# A nanobody against an alphaproteobacterial transposase family protein

The site on this transposase family protein from Alphaproteobacteria poses a problem of mixed chemistry. Its helices set aromatic and aliphatic side chains among acidic and basic ones, beside a short polar loop. A binder has to cover the greasy parts without stranding the charges next to them.

Target sequence: MERRGSKRFAEQISQALRAEFGGNPSSVKTVARLVNANERAVKNWFDAVNGPNGEFLIRLCRHSDQVLETVLLLSGRTELVKIRNILCAKEKLRQILALLEEIESANPDS

Starting nanobody: DVQLQASGGGSVQAGGSLRLSCVASQNISDFVLMGWYRQVPGSQRERVALIADDDTKYAGSVEGRFTISRDNAKNSIYLQMNNLKPEDSAVYYCRADDDDVYWGQGTQVTVSS

Predicted structure:
């Protein structure tokens, strides 16, 4: 019997792994070495047959921001993802303000 | 303990080339994975190229223009960047993974139109 959450988890982790490491046989070998897992288990993760257990998931998060973001989204912690986006937007705004200040200094009281 | 030092950045006109170098403080054959990432201020760090043993993977936006390579004798990886575009301007970081993840300091690449 297949559980809905278990299928979604496996599919989402598979997508993150493929985006991070590629989806070829060498990617399976690389990830197996990174997290000290057997290649058959890792291949099952890439193929969404099942997902990693908690210990392996933690190790994957260490090596992949893609996997980490997936876990945050699946756990309902979208505020943590939103905080990153806000920080990126603030940095872009600081760059724009610095440019405008440079223009104003070159053309005072226009 | 593990140190990665990236160099080779600079300013170049669009269409030009640069070669980045990353030297590790230990034998690079001991790492499972090495690679190059780049970051524009206000954006997430983006994967540019990875190398693991004999295999390479590139971001789509740089495929055909950038080449990652490895020299075990010099404990170094390189990124040859050809046909550079203004959108390639970023701080480039080298990375290495064994059980842990290590990052270099970064080297600035600026491409003028």
């Amino acid at each position: 019997m297949e559980r809905r959450g278990s299928k979604r988890f496996a599919e989402q982790i598979s997508q993150a792994l493929r985006a991070e490491f590629g989806g070829n046989p060498s990617s399976v070998k690389t990830v197996a070495r990174l997290v000290n897992a057997n290649e058959r288990a890792v291949k099952n993760w890439f193929d969404a047959v099942n997902g990693p257990n908690g210990e392996f998931l933690i190790r994957l998060c260490r090596h992949s921001d893609q996997v980490l973001e997936t876990v945050l989204l699946l756990s309902g912690r979208t505020e943590l993802v939103k905080i990153r986006n806000i920080l990126c937007a603030k940095e872009k705004l600081r760059q724009i303000l610095a440019l405008l200040e440079e223009i104003e200094s070159a053309n005072p009281d226009s | 303990d593990v140190q990665l030092q990236a160099s080779g950045g600079g300013s170049v006109q669009a269409g030009g080339s640069l070669r980045l170098s990353c030297v590790a403080s230990q034998n690079i054959s001991d790492f499972v994975l090495m690679g190059w990432y780049r970051q524009v201020p206000g954006s997430q760090r983006e994967r540019v190229a990875l190398i693991a043993d004999d295999d390479t993977k590139y971001a789509g936006s740089v495929e055909g223009r950038f080449t990652i390579s490895r020299d075990n004798a010099k404990n170094s990886i390189y990124l040859q960047m050809n046909n550079l575009k203004p959108e390639d301007s970023a701080v480039y970081y080298c990375r290495a993974d064994d059980d842990d993840v290590y990052w270099g300091q970064g080297t600035q690449v600026t491409v003028s139109s």

Residues are numbered sequentially along each chain, with no antibody numbering scheme. All structures and binding effects here are computed predictions and should not be taken as laboratory results. Each candidate is built on the working design, the best so far, and compared with it.

## CDR3 and CDR1 against the helices

The first candidate is D100K, in CDR3, where the aspartate only grazes target R62 and H63. The prediction comes out level, and the replacement is not kept. The lysine just brushes H63, probably too loosely for the charge reversal to matter.

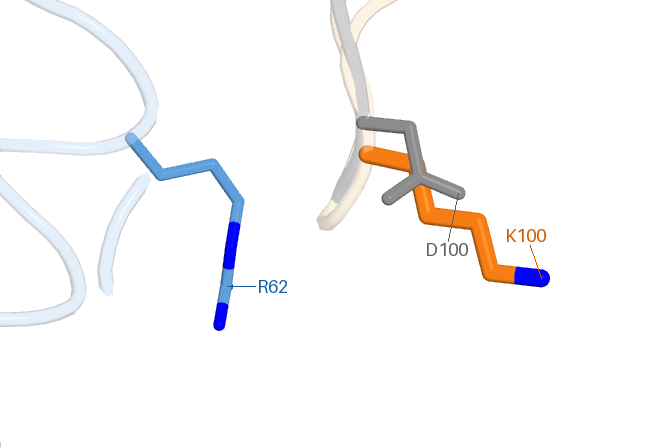
D100K near target R62, with the old side chain in gray, the new one in orange and target residues in blue. These views use one predicted model apiece and draw its polar contacts as dashes; a bond that most other predictions lack is treated as absent in the text.

Next comes F31L+L33F+D98G. In CDR1, F31 skims target R33 and L33 packs against target F21 and L34, while D98 in CDR3 lightly touches L34 and H63. This candidate comes out behind in the prediction and is dropped. L31 still skims R33, and G98 makes a backbone hydrogen bond to H63, but F33 trades F21 for target T30. Framework R47 gains a salt bridge to target E20 while losing its bond to the target A19 backbone; binder Y37 lets go of E20, and binder K57 of target G22. The ring may disturb the seating, though no replacement is isolated here.

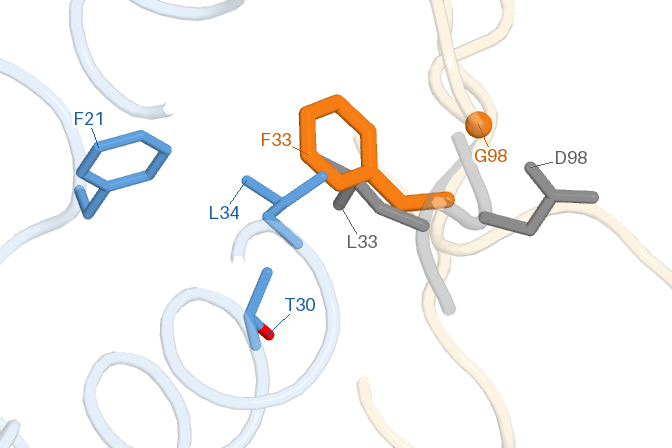
L33F and D98G with target F21, T30 and L34.

V32I+D99E alters a CDR1 valine lying against target T30, R33 and L34, and a CDR3 aspartate whose backbone bonds to target R62. The pair comes out ahead in the prediction and joins the working design. I32 rests on R33 and L34, and the E99 backbone bonds to both R62 and H63. Binder R95 also gains a salt bridge to target E20, and binder K57 settles against target N24. A snugger overall fit is plausible, but the credit cannot be divided.

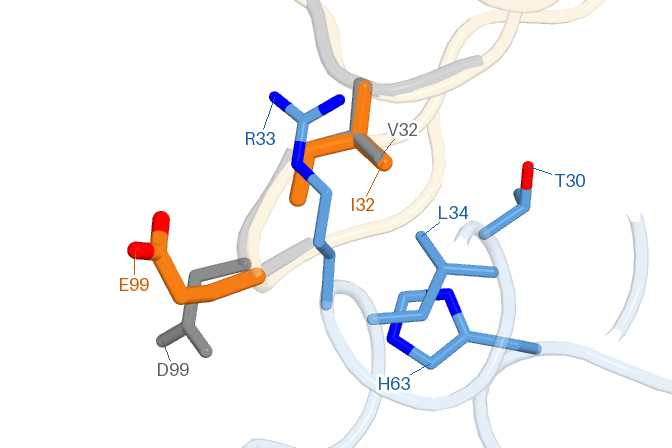
V32I and D99E with target T30, R33, L34 and H63, the old binder laid onto the new pose.

V101M lengthens a CDR3 side chain that leans on target H63. Predicted binding is about unchanged, so valine stays. Methionine makes the same contact, and its extra reach apparently adds little.

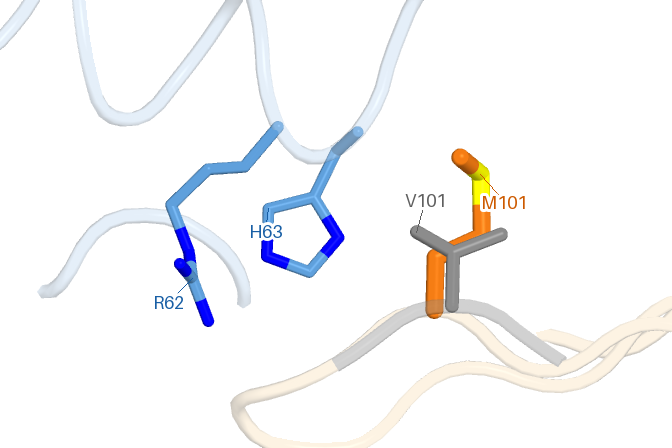
V101M beside target R62 and H63.

## CDR2 and the flanking contacts

D53V+K57P+D98V replaces three polar residues. In CDR2, D53 forms a salt bridge with target R33, and K57 lies against target N24 and hydrogen-bonds to S26; D98 remains at the fringe of L34 and H63. The prediction puts this candidate behind, and it is set aside. V53 packs against target K29 and T30, with a backbone bond to T30, while P57 scarcely reaches F21 and V98 stays peripheral. Binder D54 and D55 find target K29 and N24 respectively, but binder L50 leaves F21. The new contacts seem not to make up for the lost salt bridge and loop contacts.

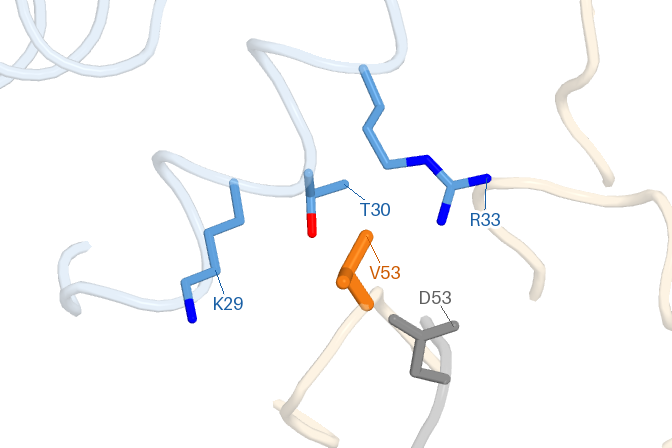
D53V with target K29, T30 and R33.

V101S puts a small polar group where valine packs against target H63. The two come out about even in the prediction, and valine is retained. Serine only brushes R62 and H63, while binder K57 switches from packing on target N24 to hydrogen bonding with it. Packing at binder position 101 appears to count for little.

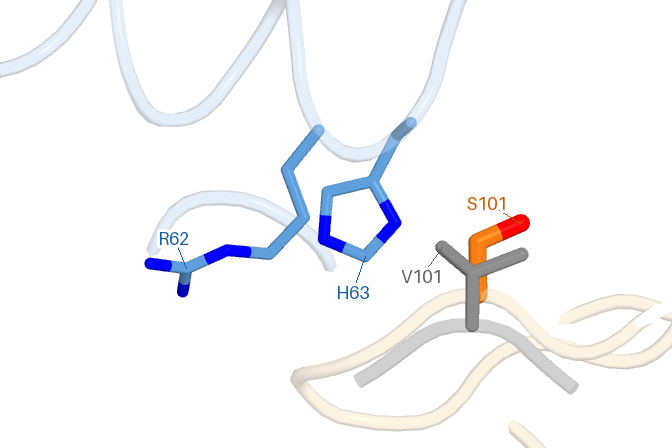
V101S beside target R62 and H63.

L33F is now tested alone, replacing a leucine that sits against target F21 and T30. It comes out far behind in the prediction, so leucine remains. The ring packs only on target L34, and neighboring contacts break: binder Y37 with target E20, binder L50 with F21, and binder K57 with N24. Both candidates carrying F33 lose its contact with F21, suggesting that the ring is too bulky for the leucine's place.

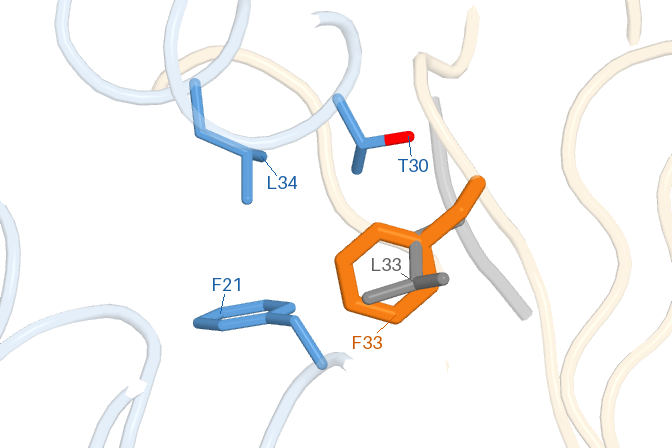
L33F among target F21, T30 and L34.

K57T shortens the CDR2 residue that rests on target N24 and bonds to S26. Threonine comes out ahead in the prediction and is carried forward. It hydrogen-bonds to N24, and binder R47 gains a bond to the backbone of target R18. A compact polar side chain may meet this loop more readily than a long, flexible lysine.

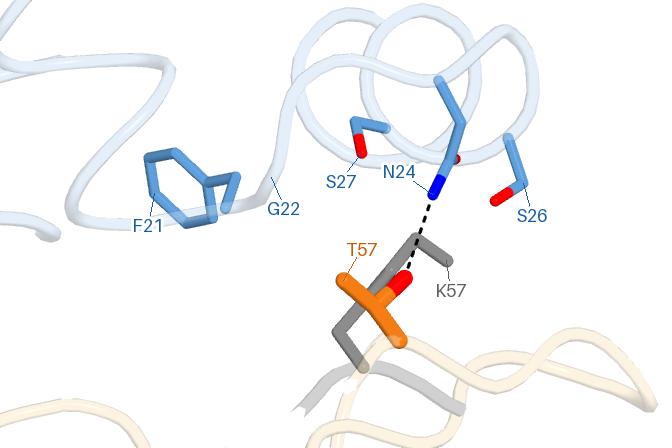
K57T with target F21, G22, N24, S26 and S27.

I32F+T57S enlarges the residue on target R33 and L34 and trims the one bonded to N24. In the prediction the pair falls far behind, and neither is adopted. Both new residues keep those partners. Binder R47, however, loses its bonds to the target backbone at R18 and E20 and packs on F21, while binder Y37 picks up the E20 backbone. The contacts do not explain so large a drop or show which replacement causes it.

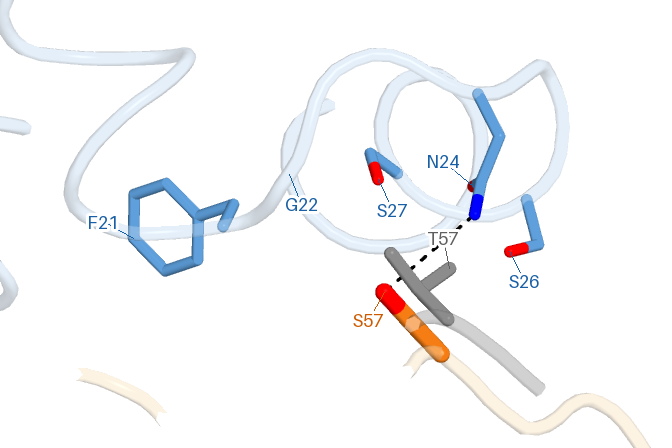
T57S with target F21, G22, N24, S26 and S27.

## CDR3 around target H63

R95W replaces an arginine that makes a salt bridge with target E20 and a hydrogen bond to the H63 backbone. The candidate comes out far behind in the prediction and is discarded. No reliable pose emerges, so its contacts cannot be read. Tryptophan lacks the charge and flexibility that probably let arginine link these two parts of the site.

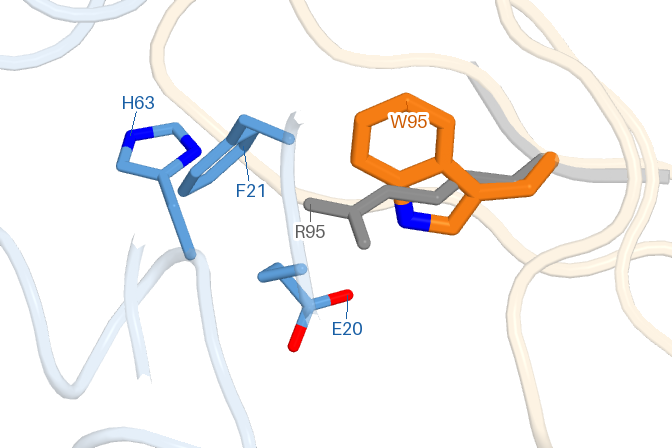
R95W with target E20, F21 and H63, the variant laid onto the earlier design's pose.

D53N+D97V+D98Y removes three acidic side chains. D53 pairs with target R33, D97 packs against target L34 and H63 and hydrogen-bonds to the latter, and D98 barely reaches those two. The prediction leaves this candidate far behind, and the aspartates stay. Again the binder has no dependable placement. Losing the polar links at 53 and 97 is a plausible cause, as is the added bulk at 98.

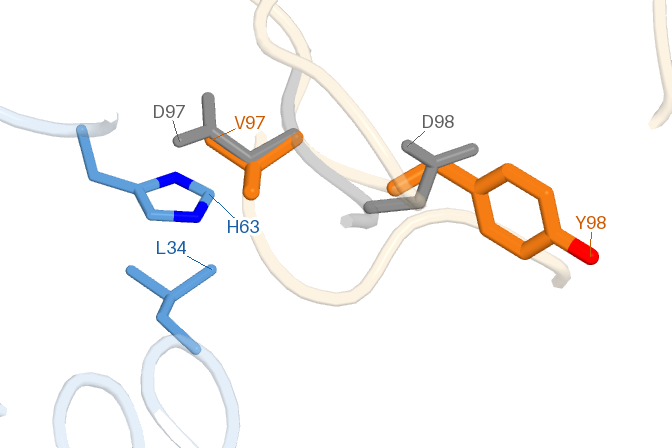
D97V and D98Y with target L34 and H63, the variant laid onto the earlier design's pose.

The next candidate is S29D+D100K+V101M. S29, in CDR1, has no consistent target contact; D100 by now forms a salt bridge with target R62, and V101 leans on H63. Together they come out ahead in the prediction, and all enter the working design. D29 still has no steady partner, K100 merely grazes H63, and M101 packs against it. Binder E99 loses its backbone bond to R62, while binder Y37 gains one to the target E20 backbone and binder R47 packs on F21. D100K and V101M each made little difference on earlier designs, and S29D is never tested alone, so the source of the gain is unresolved.

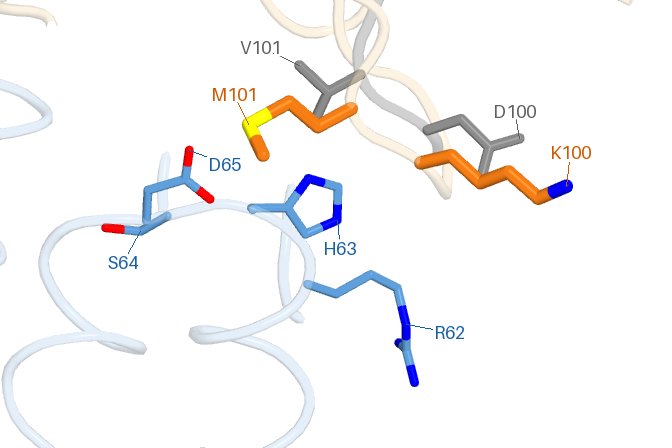
V101M and D100K with target R62, H63, S64 and D65.

D98A trims the aspartate at the fringe of target L34 and H63. The predicted result is essentially a tie, and D98 is kept. Alanine just touches H63. Binder M101 adds a backbone bond to target R62 and packing on S64 and D65, while binder R47 loses target R18. The carboxylate at 98 looks dispensable.

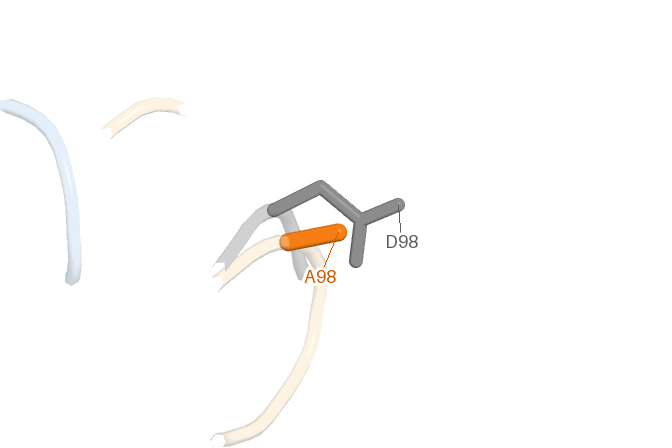
D98A, with no target residue close enough to be drawn.

## The target's N24 loop and L34 patch

T57Y puts a large aromatic group in place of the threonine bonded to target N24. It lands far behind in the prediction and is not taken up. Tyrosine packs on target F21 and S26 and bonds to T30, and binder L33 gains target L34. Yet the N24 bond disappears, as do the bonds from binder R47 to the target backbone at R18 and A19. The ring probably shifts the binder off these polar contacts.

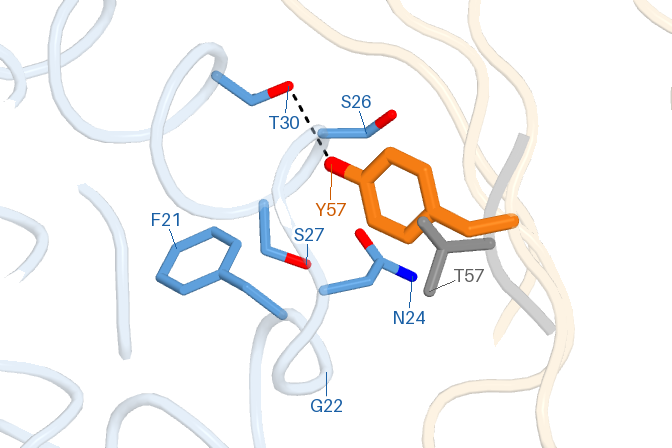
T57Y with target F21, G22, N24, S26, S27 and T30.

T57L swaps the same N24-bonded threonine for an aliphatic residue. Leucine comes out behind in the prediction, and threonine stays. L57 packs on target F21 and G22 but has no side-chain group to bond with N24. Binder Y37 loses the target E20 backbone, and binder R47 loses R18 and F21. Hydrophobic contact seems a poor substitute here.

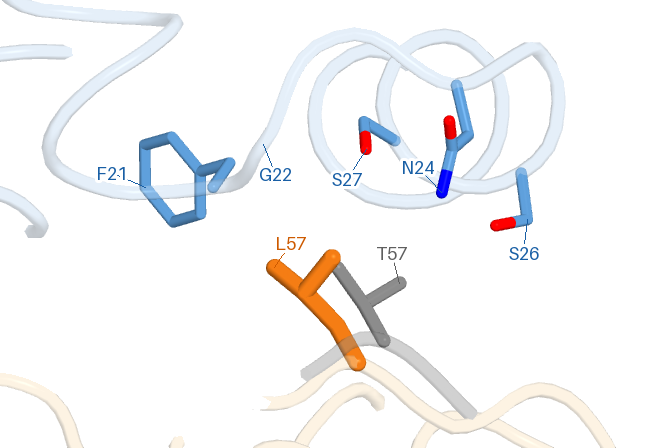
T57L with target F21, G22, N24, S26 and S27.

I32S shrinks the side chain covering target R33 and L34. The prediction places it far behind, so isoleucine is retained. Serine reaches only R33, and binder R47 loses its bond to target R18. Uncovering the hydrophobic L34 is the likely cost.

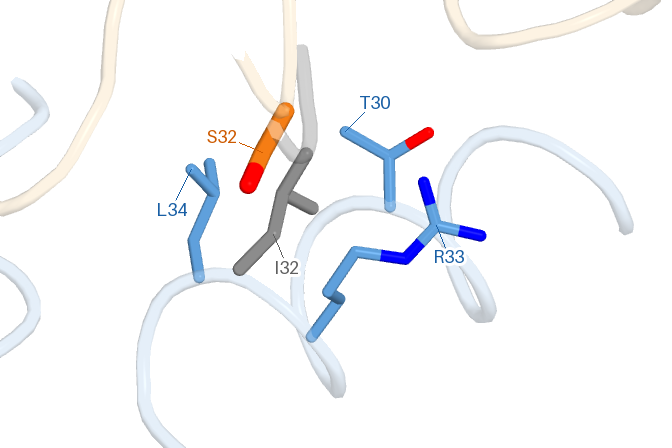
I32S with target T30, R33 and L34.

I32L+T57V changes the branching of the residue on target R33 and L34, and turns the hydroxyl bonded to N24 into a methyl. This pair comes out behind in the prediction and is left out. L32 holds only L34, while V57 makes glancing contacts with target F21, G22, N24, S26 and S27. Either the reduced packing or the missing hydrogen bond could be responsible.

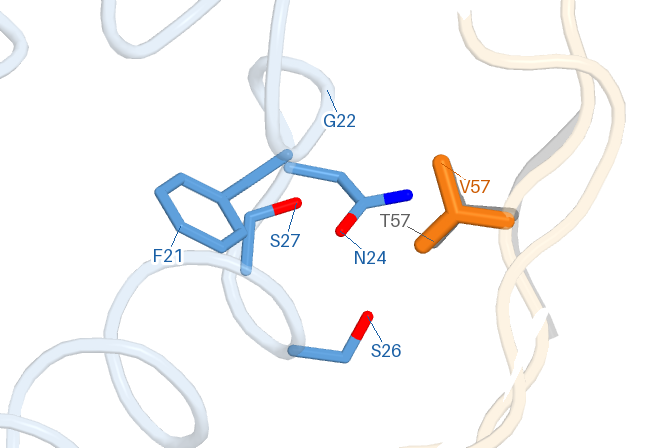
T57V with target F21, G22, N24, S26 and S27.

## The resulting interface

The best design overall carries S29D+V32I+K57T+D99E+D100K+V101M. It comes out far ahead of the starting nanobody in the prediction, with a confidently modelled interface.

Final nanobody: DVQLQASGGGSVQAGGSLRLSCVASQNIDDFILMGWYRQVPGSQRERVALIADDDTTYAGSVEGRFTISRDNAKNSIYLQMNNLKPEDSAVYYCRADDEKMYWGQGTQVTVSS

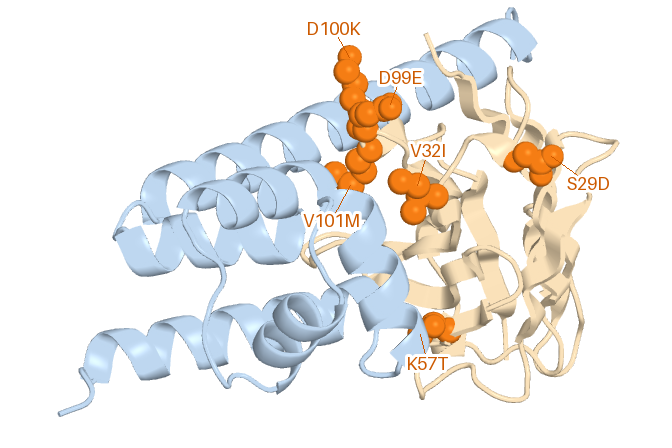
The final complex, with the target in pale blue, the binder in pale orange and side chains that differ from the start as orange spheres.

The predictions favor medium-sized aliphatic residues on the target's hydrophobic patch: binder I32 against R33 and L34, and binder L33 against F21 and T30, with L50 also covering F21. At binder position 57 they favor threonine, compact and able to bond with target N24.

Around that patch, the favored design matches polar groups closely. Binder R95 links target E20 to the H63 backbone, while framework Y37 and R47 hold the target's R18 to E20 stretch. Binder D53 pairs with target R33 and D97 bonds to H63, although both are varied only alongside other replacements. Binder positions 98, 100 and 101 appear more tolerant.

The predictions argue against phenylalanine at binder position 33, serine at 32, bulky or purely hydrophobic residues at 57, and tryptophan in place of R95.